Our target is a protein from Heterotrichida that carries the N-terminal domain of large ribosomal subunit protein uL23, and what we have here may be just one domain of it.

The target sequence is: MAGKPKPDAKKTSKVLKKGLHQRKHKKWTTVRFRRPETKVLPRKPKYARTSVAGKTRLDKFSTFLQPLATEKALKIIETFNTLVFLVDPHADKKQIKKYAEQLYNIKVTKVNTLIRPDGKKKAFIKISPEYEGVDIANKIGII

Against it we have a nanobody, which starts out as: EVQLVESGGGVVQPGGSLRLSCVASRIIISHHATAWYRQTPGNQRDWLATIRRNGRTDYADSVKGRFTVSRDNAKNTVYLQMNSLRPEDTALYYCRDLKYGYWGQGTLVTVSS

Computed backbone of the complex, before any changes:
């Protein structure tokens, strides 16, 4: 039986054990590809992908299509201090509030919206108690 | 010319009450919404209460339950009843016609212990 070499067997054993501690590889047990998780880096482009900014889709003049003057809308103005408009379907509540305040020089408390069955958006613009919605409606020409 | 004249201001102890009056001329008060504001030194006028043409009332949270706005159409006058007054209610009080935006001259209310 050949003797072990005369270097320290304990050191040799540690080196061999260390070599056996290979990193574990992930094993794929499914036949389908699963997209691996990767580091998500923030986008830092070296140049703008367009030479000009995109156009602003809505402004205060294009957001409001028309005021509604139906009997129910007029009752809502009187009872709840709330103006009713048809607005662009892409307008959100924040845009509607901002542009109504700019256009009519009023304070808006809240905006509610719904989509009509015909696909147009109706906005209910509740005006601050410091303003009288009936007077604003008269200025617009609804009543 | 439309005129709004406030009256009823004065000095009162904390917890006391005052009633302010706003007498209108050259408009019919019942055909207009009327609001009460107050102004503390160095600040903008703060909205307090509104009485609408149809008689509905709205109040700022700071005064709700303590102040009451009312209207007497025969006297063409809007009232602000102020109860449970606090030192922070010390201000110059204004009425305002919301249709035309006219202001009164203001009446001073001082609440001090």
């Amino acid at each position: 039986m050949a003797g072990k070499p005369k270097p320290d067997a304990k050191k040799t054993s540690k080196v061999l054990k260390k070599g056996l501690h290979q990193r574990k590889h992930k094993k794929w047990t499914t036949v389908r590809f699963r997209r691996p998780e990767t580091k998500v880096l923030p986008r830092k482009p070296k140049y703008a992908r367009t030479s000009v900014a995109g156009k602003t889709r809505l402004d205060k003049f294009s957001t409001f299509l028309q005021p509604l003057a139906t009997e129910k809308a007029l009752k809502i103005i009187e009872t709840f201090n709330t103006l009713v408009f048809l607005v662009d379907p892409h307008a959100d509540k924040k845009q509607i509030k901002k542009y109504a305040e700019q256009l009519y020089n009023i304070k808006v408390t809240k905006v509610n919206t719904l989509i009509r069955p015909d696909g147009k958006k109706k906005a209910f613009i509740k005006i601050s108690p410091e303003y009288e919605g009936v007077d604003i409606a008269n200025k617009i020409g609804i009543i | 010319e439309v005129q709004l004249v406030e009256s009823g201001g004065g000095v009162v102890q904390p917890g006391g009450s005052l009633r302010l009056s706003c007498v209108a001329s050259r408009i019919i008060i019942s055909h207009h919404a009327t609001a009460w504001y107050r102004q503390t030194p160095g600040n903008q006028r703060d909205w307090l209460a509104t009485i609408r043409r149809n008689g509905r009332t709205d109040y700022a949270d700071s005064v709700k339950g303590r102040f009451t706005v009312s209207r007497d159409n025969a006297k063409n006058t809007v009232y602000l009843q102020m109860n449970s007054l606090r030192p922070e209610d010390t201000a110059l009080y204004y009425c305002r016609d919301l249709k035309y935006g006219y202001w009164g001259q203001g009446t001073l209310v001082t609440v001090s212990s």

The site on the target centres on a loop running from Pro129 through Glu130 and Tyr131 to Glu132. Nearby are Asn81, also in a loop, and the helical residues Glu78, Thr79, Val134 and Asp135. It is an acidic patch with a little hydrophobic surface mixed in. All the structures and outcomes I describe come from computation, and none has been measured.

Residues are numbered sequentially along each chain, with no antibody numbering scheme. At the start, the binder's framework residues Tyr37 and Trp47 lie against the target's Glu130, as does Leu98 of CDR3. Thr50 of CDR2 hydrogen-bonds to the backbone of the target's Pro129, and Lys99 of CDR3 rests on the target's Asp135. Each mutant is compared with the best design so far, which I call the incumbent.

We begin in CDR2. Against the incumbent, p.Arg53Val is predicted to leave us with a far poorer binder. The arginine only grazes the target's Glu132 and Val134, yet with valine the binder cannot be placed with any confidence. Perhaps a long, positive side chain near this acidic patch matters more than its light contacts suggest.

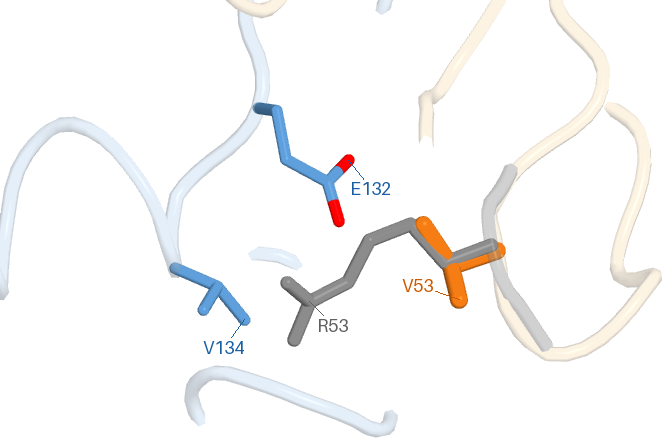
Here is p.Arg53Val beside the target's Glu132 and Val134, with the old side chain gray, the new one orange and target residues blue. The close-ups each come from a single predicted structure, whose polar contacts are dashed; the discussion ignores those that don't recur across predictions.

Engineered into the incumbent, p.Arg52Glu greatly loosens predicted binding. This CDR2 arginine lies against the target's Asn81 and forms a salt bridge with its Glu132. Glutamate leaves the binding mode uncertain, plausibly because it covers less surface and sets one negative charge against another.

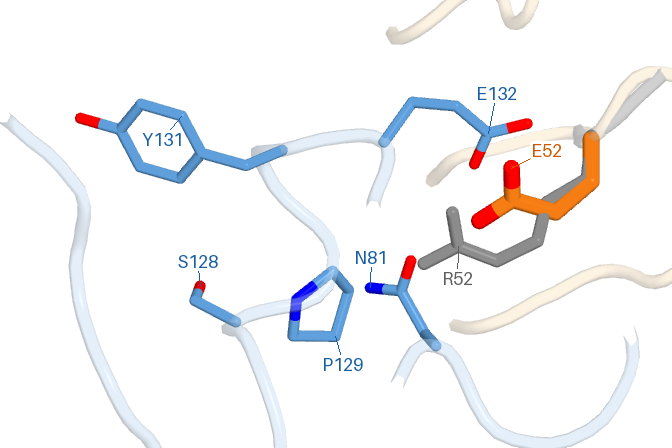
The p.Arg52Glu mutant is laid onto the earlier design's pose, with the target's Asn81, Ser128, Pro129, Tyr131 and Glu132.

With p.Arg52Gly, the modelled binder grips the target much worse. Glycine offers nothing in place of the arginine's contacts with the target's Asn81 and Glu132, and no reliable complex emerges. There is no repulsive charge this time, so I suspect that emptying the space is itself costly.

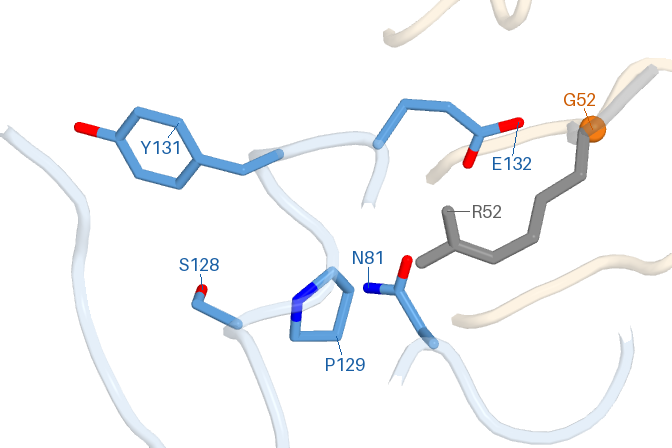
This view places p.Arg52Gly on the earlier design's pose, near the target's Asn81, Ser128, Pro129, Tyr131 and Glu132.

Here's my read on p.Arg53Lys: probably a large loss in predicted affinity. Lysine keeps the positive charge near the target's Glu132, and still the binder finds no settled position. Charge alone is apparently not enough. Arginine's longer reach and flat, hydrogen-bonding tip may be the difference, though its faint contacts cannot confirm that.

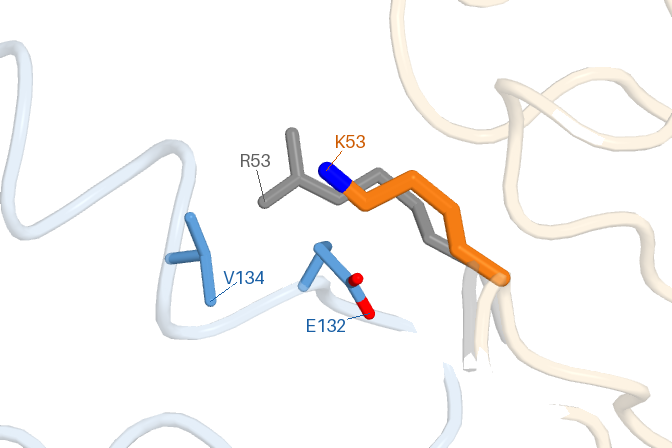
We see p.Arg53Lys with the target's Glu132 and Val134.

Carrying p.Arg52Ser, the binder is expected to attach much less firmly. Serine can make hydrogen bonds, but it is probably too short to cover the target's Asn81 and Glu132 as arginine does, and the docking is again unresolved. This position seems to need some bulk.

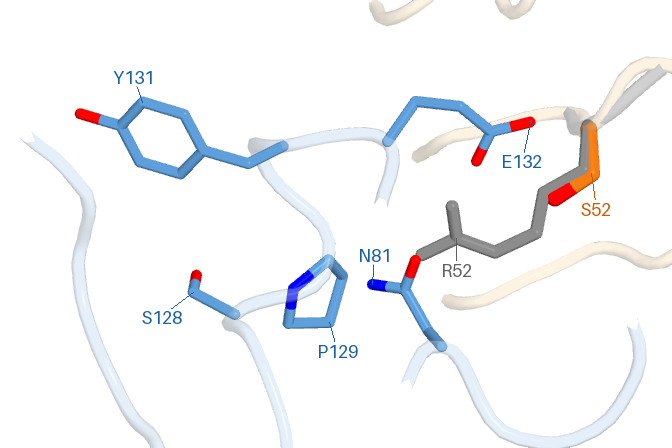
Laid onto the earlier design's pose, p.Arg52Ser appears with the target's Asn81, Ser128, Pro129, Tyr131 and Glu132.

With p.Ala33Val, computed binding comes out far weaker than for the incumbent. This CDR1 alanine sits against the target's Glu132, and the valine version has no dependable fit. My inference is that space is tight, and a branched side chain holds the target's loop away.

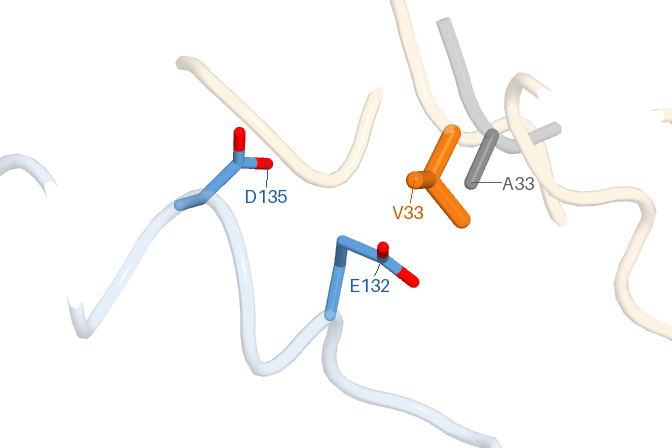
This is p.Ala33Val next to the target's Glu132 and Asp135.

Back in CDR2, p.Arg56Thr is predicted to leave the binder essentially unchanged. The arginine hydrogen-bonds to the backbone of the target's Thr79, while threonine makes no lasting contact. That bond looks dispensable in this design, but with nothing gained, the incumbent stays.

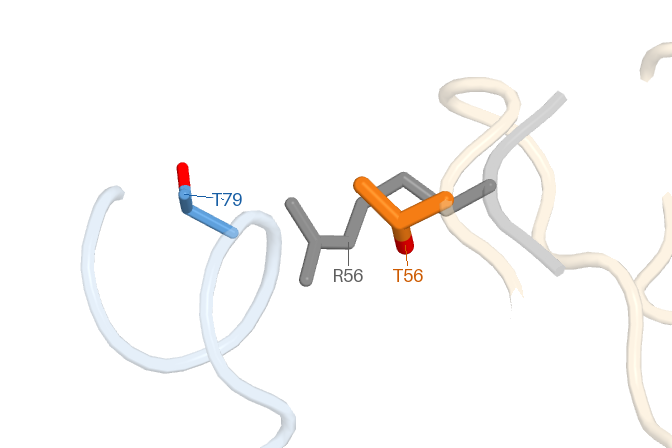
The close-up shows p.Arg56Thr and the target's Thr79.

Built into the incumbent, p.Asp58Asn sharply loosens binding in the model. This CDR2 aspartate nestles against the target's Pro129. Asparagine is nearly the same shape, yet it gives no trustworthy arrangement. A contact with proline does not explain that, though the carboxylate might help organise the binder's own loop.

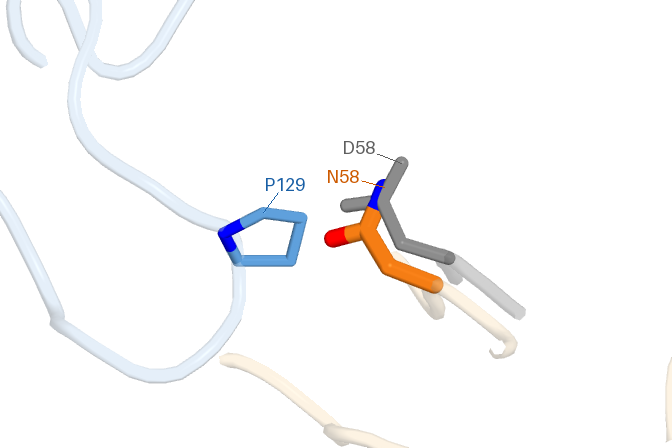
Here p.Asp58Asn is drawn with the target's Pro129.

With p.Asp58Ile, the binder is predicted to grip far worse. A hydrophobic side chain might seem a natural partner for the ring of the target's Pro129, but the pose becomes doubtful. As with asparagine, the missing carboxylate is a possible cause.

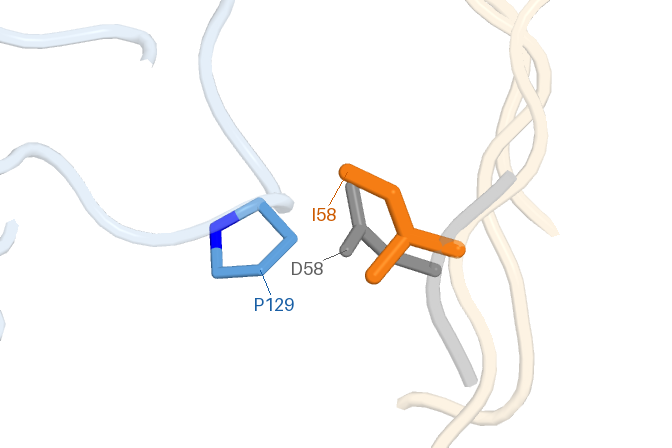
We are looking at p.Asp58Ile beside the target's Pro129.

My read of the prediction for p.Asn54Thr is a probable steep drop in affinity. This CDR2 asparagine just brushes the target's Glu78, and with threonine there is no convincing complex. So light a contact hardly accounts for the result. Asparagine often suits tight turns, and the loop's shape may depend on it.

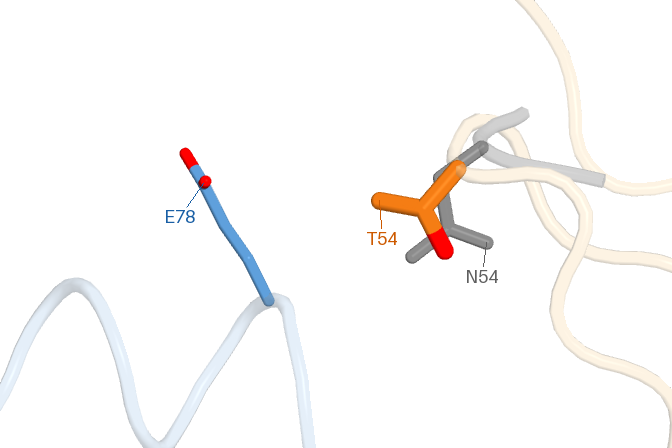
This view has p.Asn54Thr with the target's Glu78.

Carrying p.His32Ile, the binder is expected to attach more firmly. Neither histidine nor isoleucine keeps a steady contact with the target from this CDR1 position. What changes is that the binder's Arg53 gains a salt bridge to the target's Asp135, so I infer an indirect effect, perhaps through how the loops settle together. This mutant becomes the incumbent, and Ile32 is carried forward.

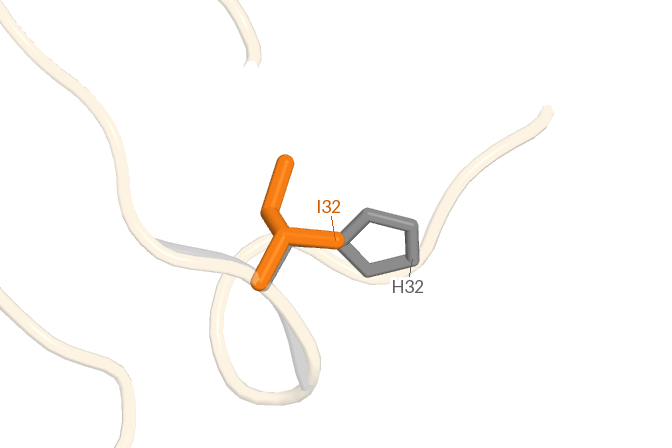
Here is p.His32Ile, with no target residue close enough to be drawn.

With p.Asn54Gly, predicted binding comes out weaker than for the incumbent. The slight touch on the target's Glu78 goes, and the binder's Tyr37 also loses its packing against the target's Glu130. That distant loss suggests the whole binder shifts a little. Like threonine, glycine may fail to hold the loop as asparagine does, so we keep Asn54.

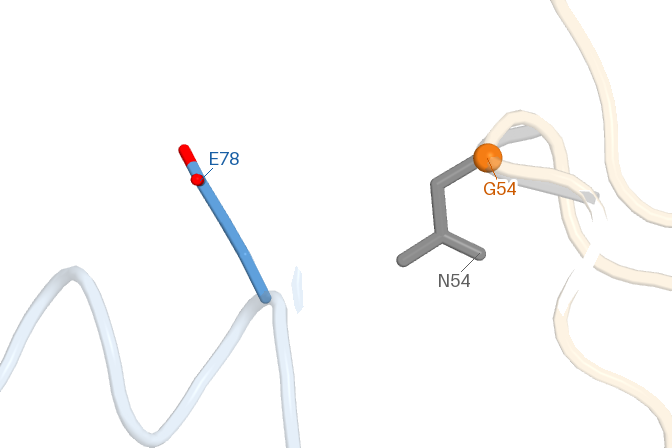
The close-up shows p.Asn54Gly near the target's Glu78.

Against the incumbent, p.Asp58Tyr is predicted to make a much poorer binder. Aromatic rings often stack well on proline, but exchanging the aspartate beside the target's Pro129 for tyrosine leaves no credible placement. An amide, an aliphatic chain and a ring have now all fared badly here, which points to something particular about aspartate.

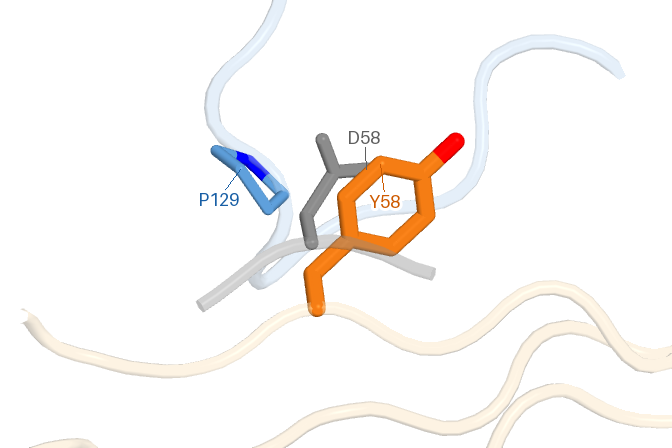
This is p.Asp58Tyr alongside the target's Pro129.

Engineered into the incumbent, p.Arg52Phe tightens predicted binding. By now the arginine hydrogen-bonds to the target's Asn81 and the backbone of Tyr131, besides its salt bridge to Glu132. Phenylalanine gives up those polar links and lies across Asn81, Pro129 and Glu132. Meanwhile the binder's Tyr37 gains a hydrogen bond to the target's Glu130, and the binder's Arg53 gains packing and a backbone hydrogen bond with Glu132. Set beside glutamate, glycine and serine, this suggests that position 52 needs a large side chain to fill the space, and can do without a positive charge. Phe52 joins Ile32 in the incumbent.

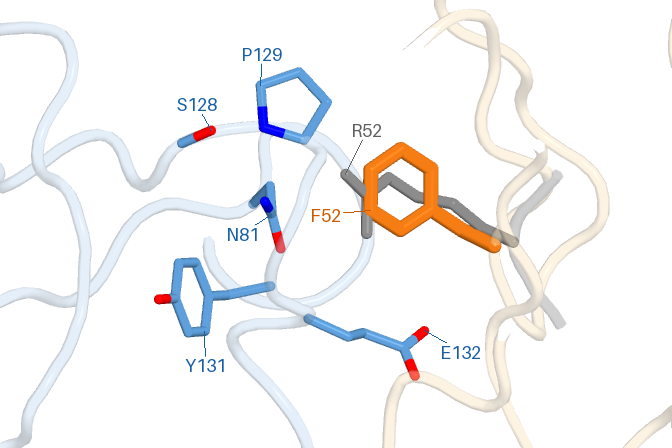
We see p.Arg52Phe among the target's Asn81, Ser128, Pro129, Tyr131 and Glu132.

With p.Arg56Gln, the modelled binder grips much worse. The arginine both lies on the target's Thr79 and hydrogen-bonds to its backbone, and with glutamine the pose is no longer reliable. Yet threonine was tolerated in the starting design, so losing that bond cannot be the whole story. The cause could be glutamine itself or the changed background, and the contacts do not tell us which.

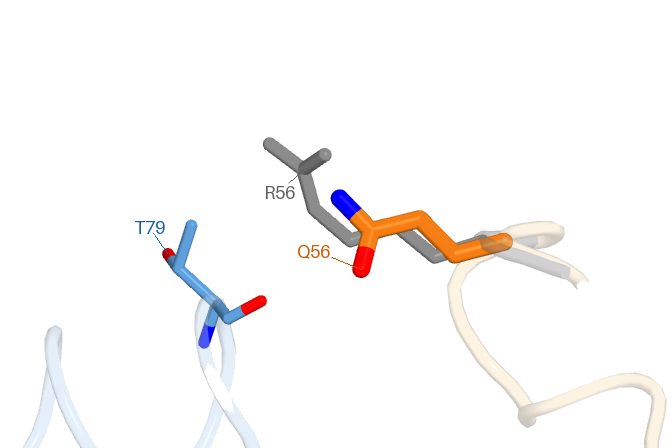
Here p.Arg56Gln appears with the target's Thr79.

My read on p.Ala33Gly is a probable gain in predicted affinity. Where alanine presses on the target's Glu132, glycine makes a backbone hydrogen bond to it. The binder's Arg96, in CDR3, also picks up a hydrogen bond to the backbone of the target's Glu130. Removing the methyl group seems to let the target's loop come closer, which fits the poor showing of valine. This replacement is kept.

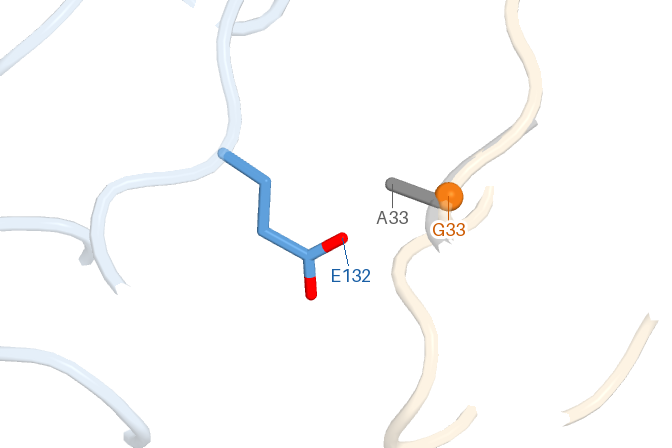
The view shows p.Ala33Gly at the target's Glu132.

So the best design overall combines p.His32Ile, p.Arg52Phe and p.Ala33Gly. It is predicted to bind far better than the starting nanobody, although confidence in its interface is only moderate.

Its sequence is: EVQLVESGGGVVQPGGSLRLSCVASRIIISHIGTAWYRQTPGNQRDWLATIFRNGRTDYADSVKGRFTVSRDNAKNTVYLQMNSLRPEDTALYYCRDLKYGYWGQGTLVTVSS

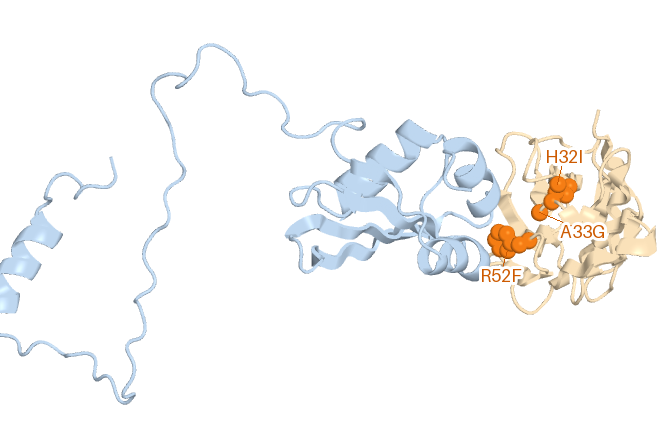
This is the whole final complex, with the target pale blue, the binder pale orange and the side chains that differ from the start as orange spheres.

What, then, does this target want? The predictions favor a close fit around its loop from Pro129 to Glu132. On the binder, that means glycine at 33, so the backbone can reach the target's Glu132, and a large side chain at 52, with phenylalanine the best tried. They favor arginine at 53, which ends up forming salt bridges with the target's Glu132 and Asp135, and isoleucine at 32 as indirect support. They also favor keeping the binder's Asp58 against the target's Pro129, and its Asn54, which now hydrogen-bonds to the backbone of the target's Glu78. Arginine is the safer choice at 56, by the target's Thr79. The binder's Tyr37, Trp47, Thr50, Arg96, Leu98 and Lys99 complete the interface, but they were never varied, so their preferences are unknown.

The predictions argue against added bulk at 33, small or acidic residues at 52, and glutamine at 56. They also warn against trusting a conservative swap, such as lysine at 53 or asparagine at 58, or assuming that a residue with only a light contact is free to change.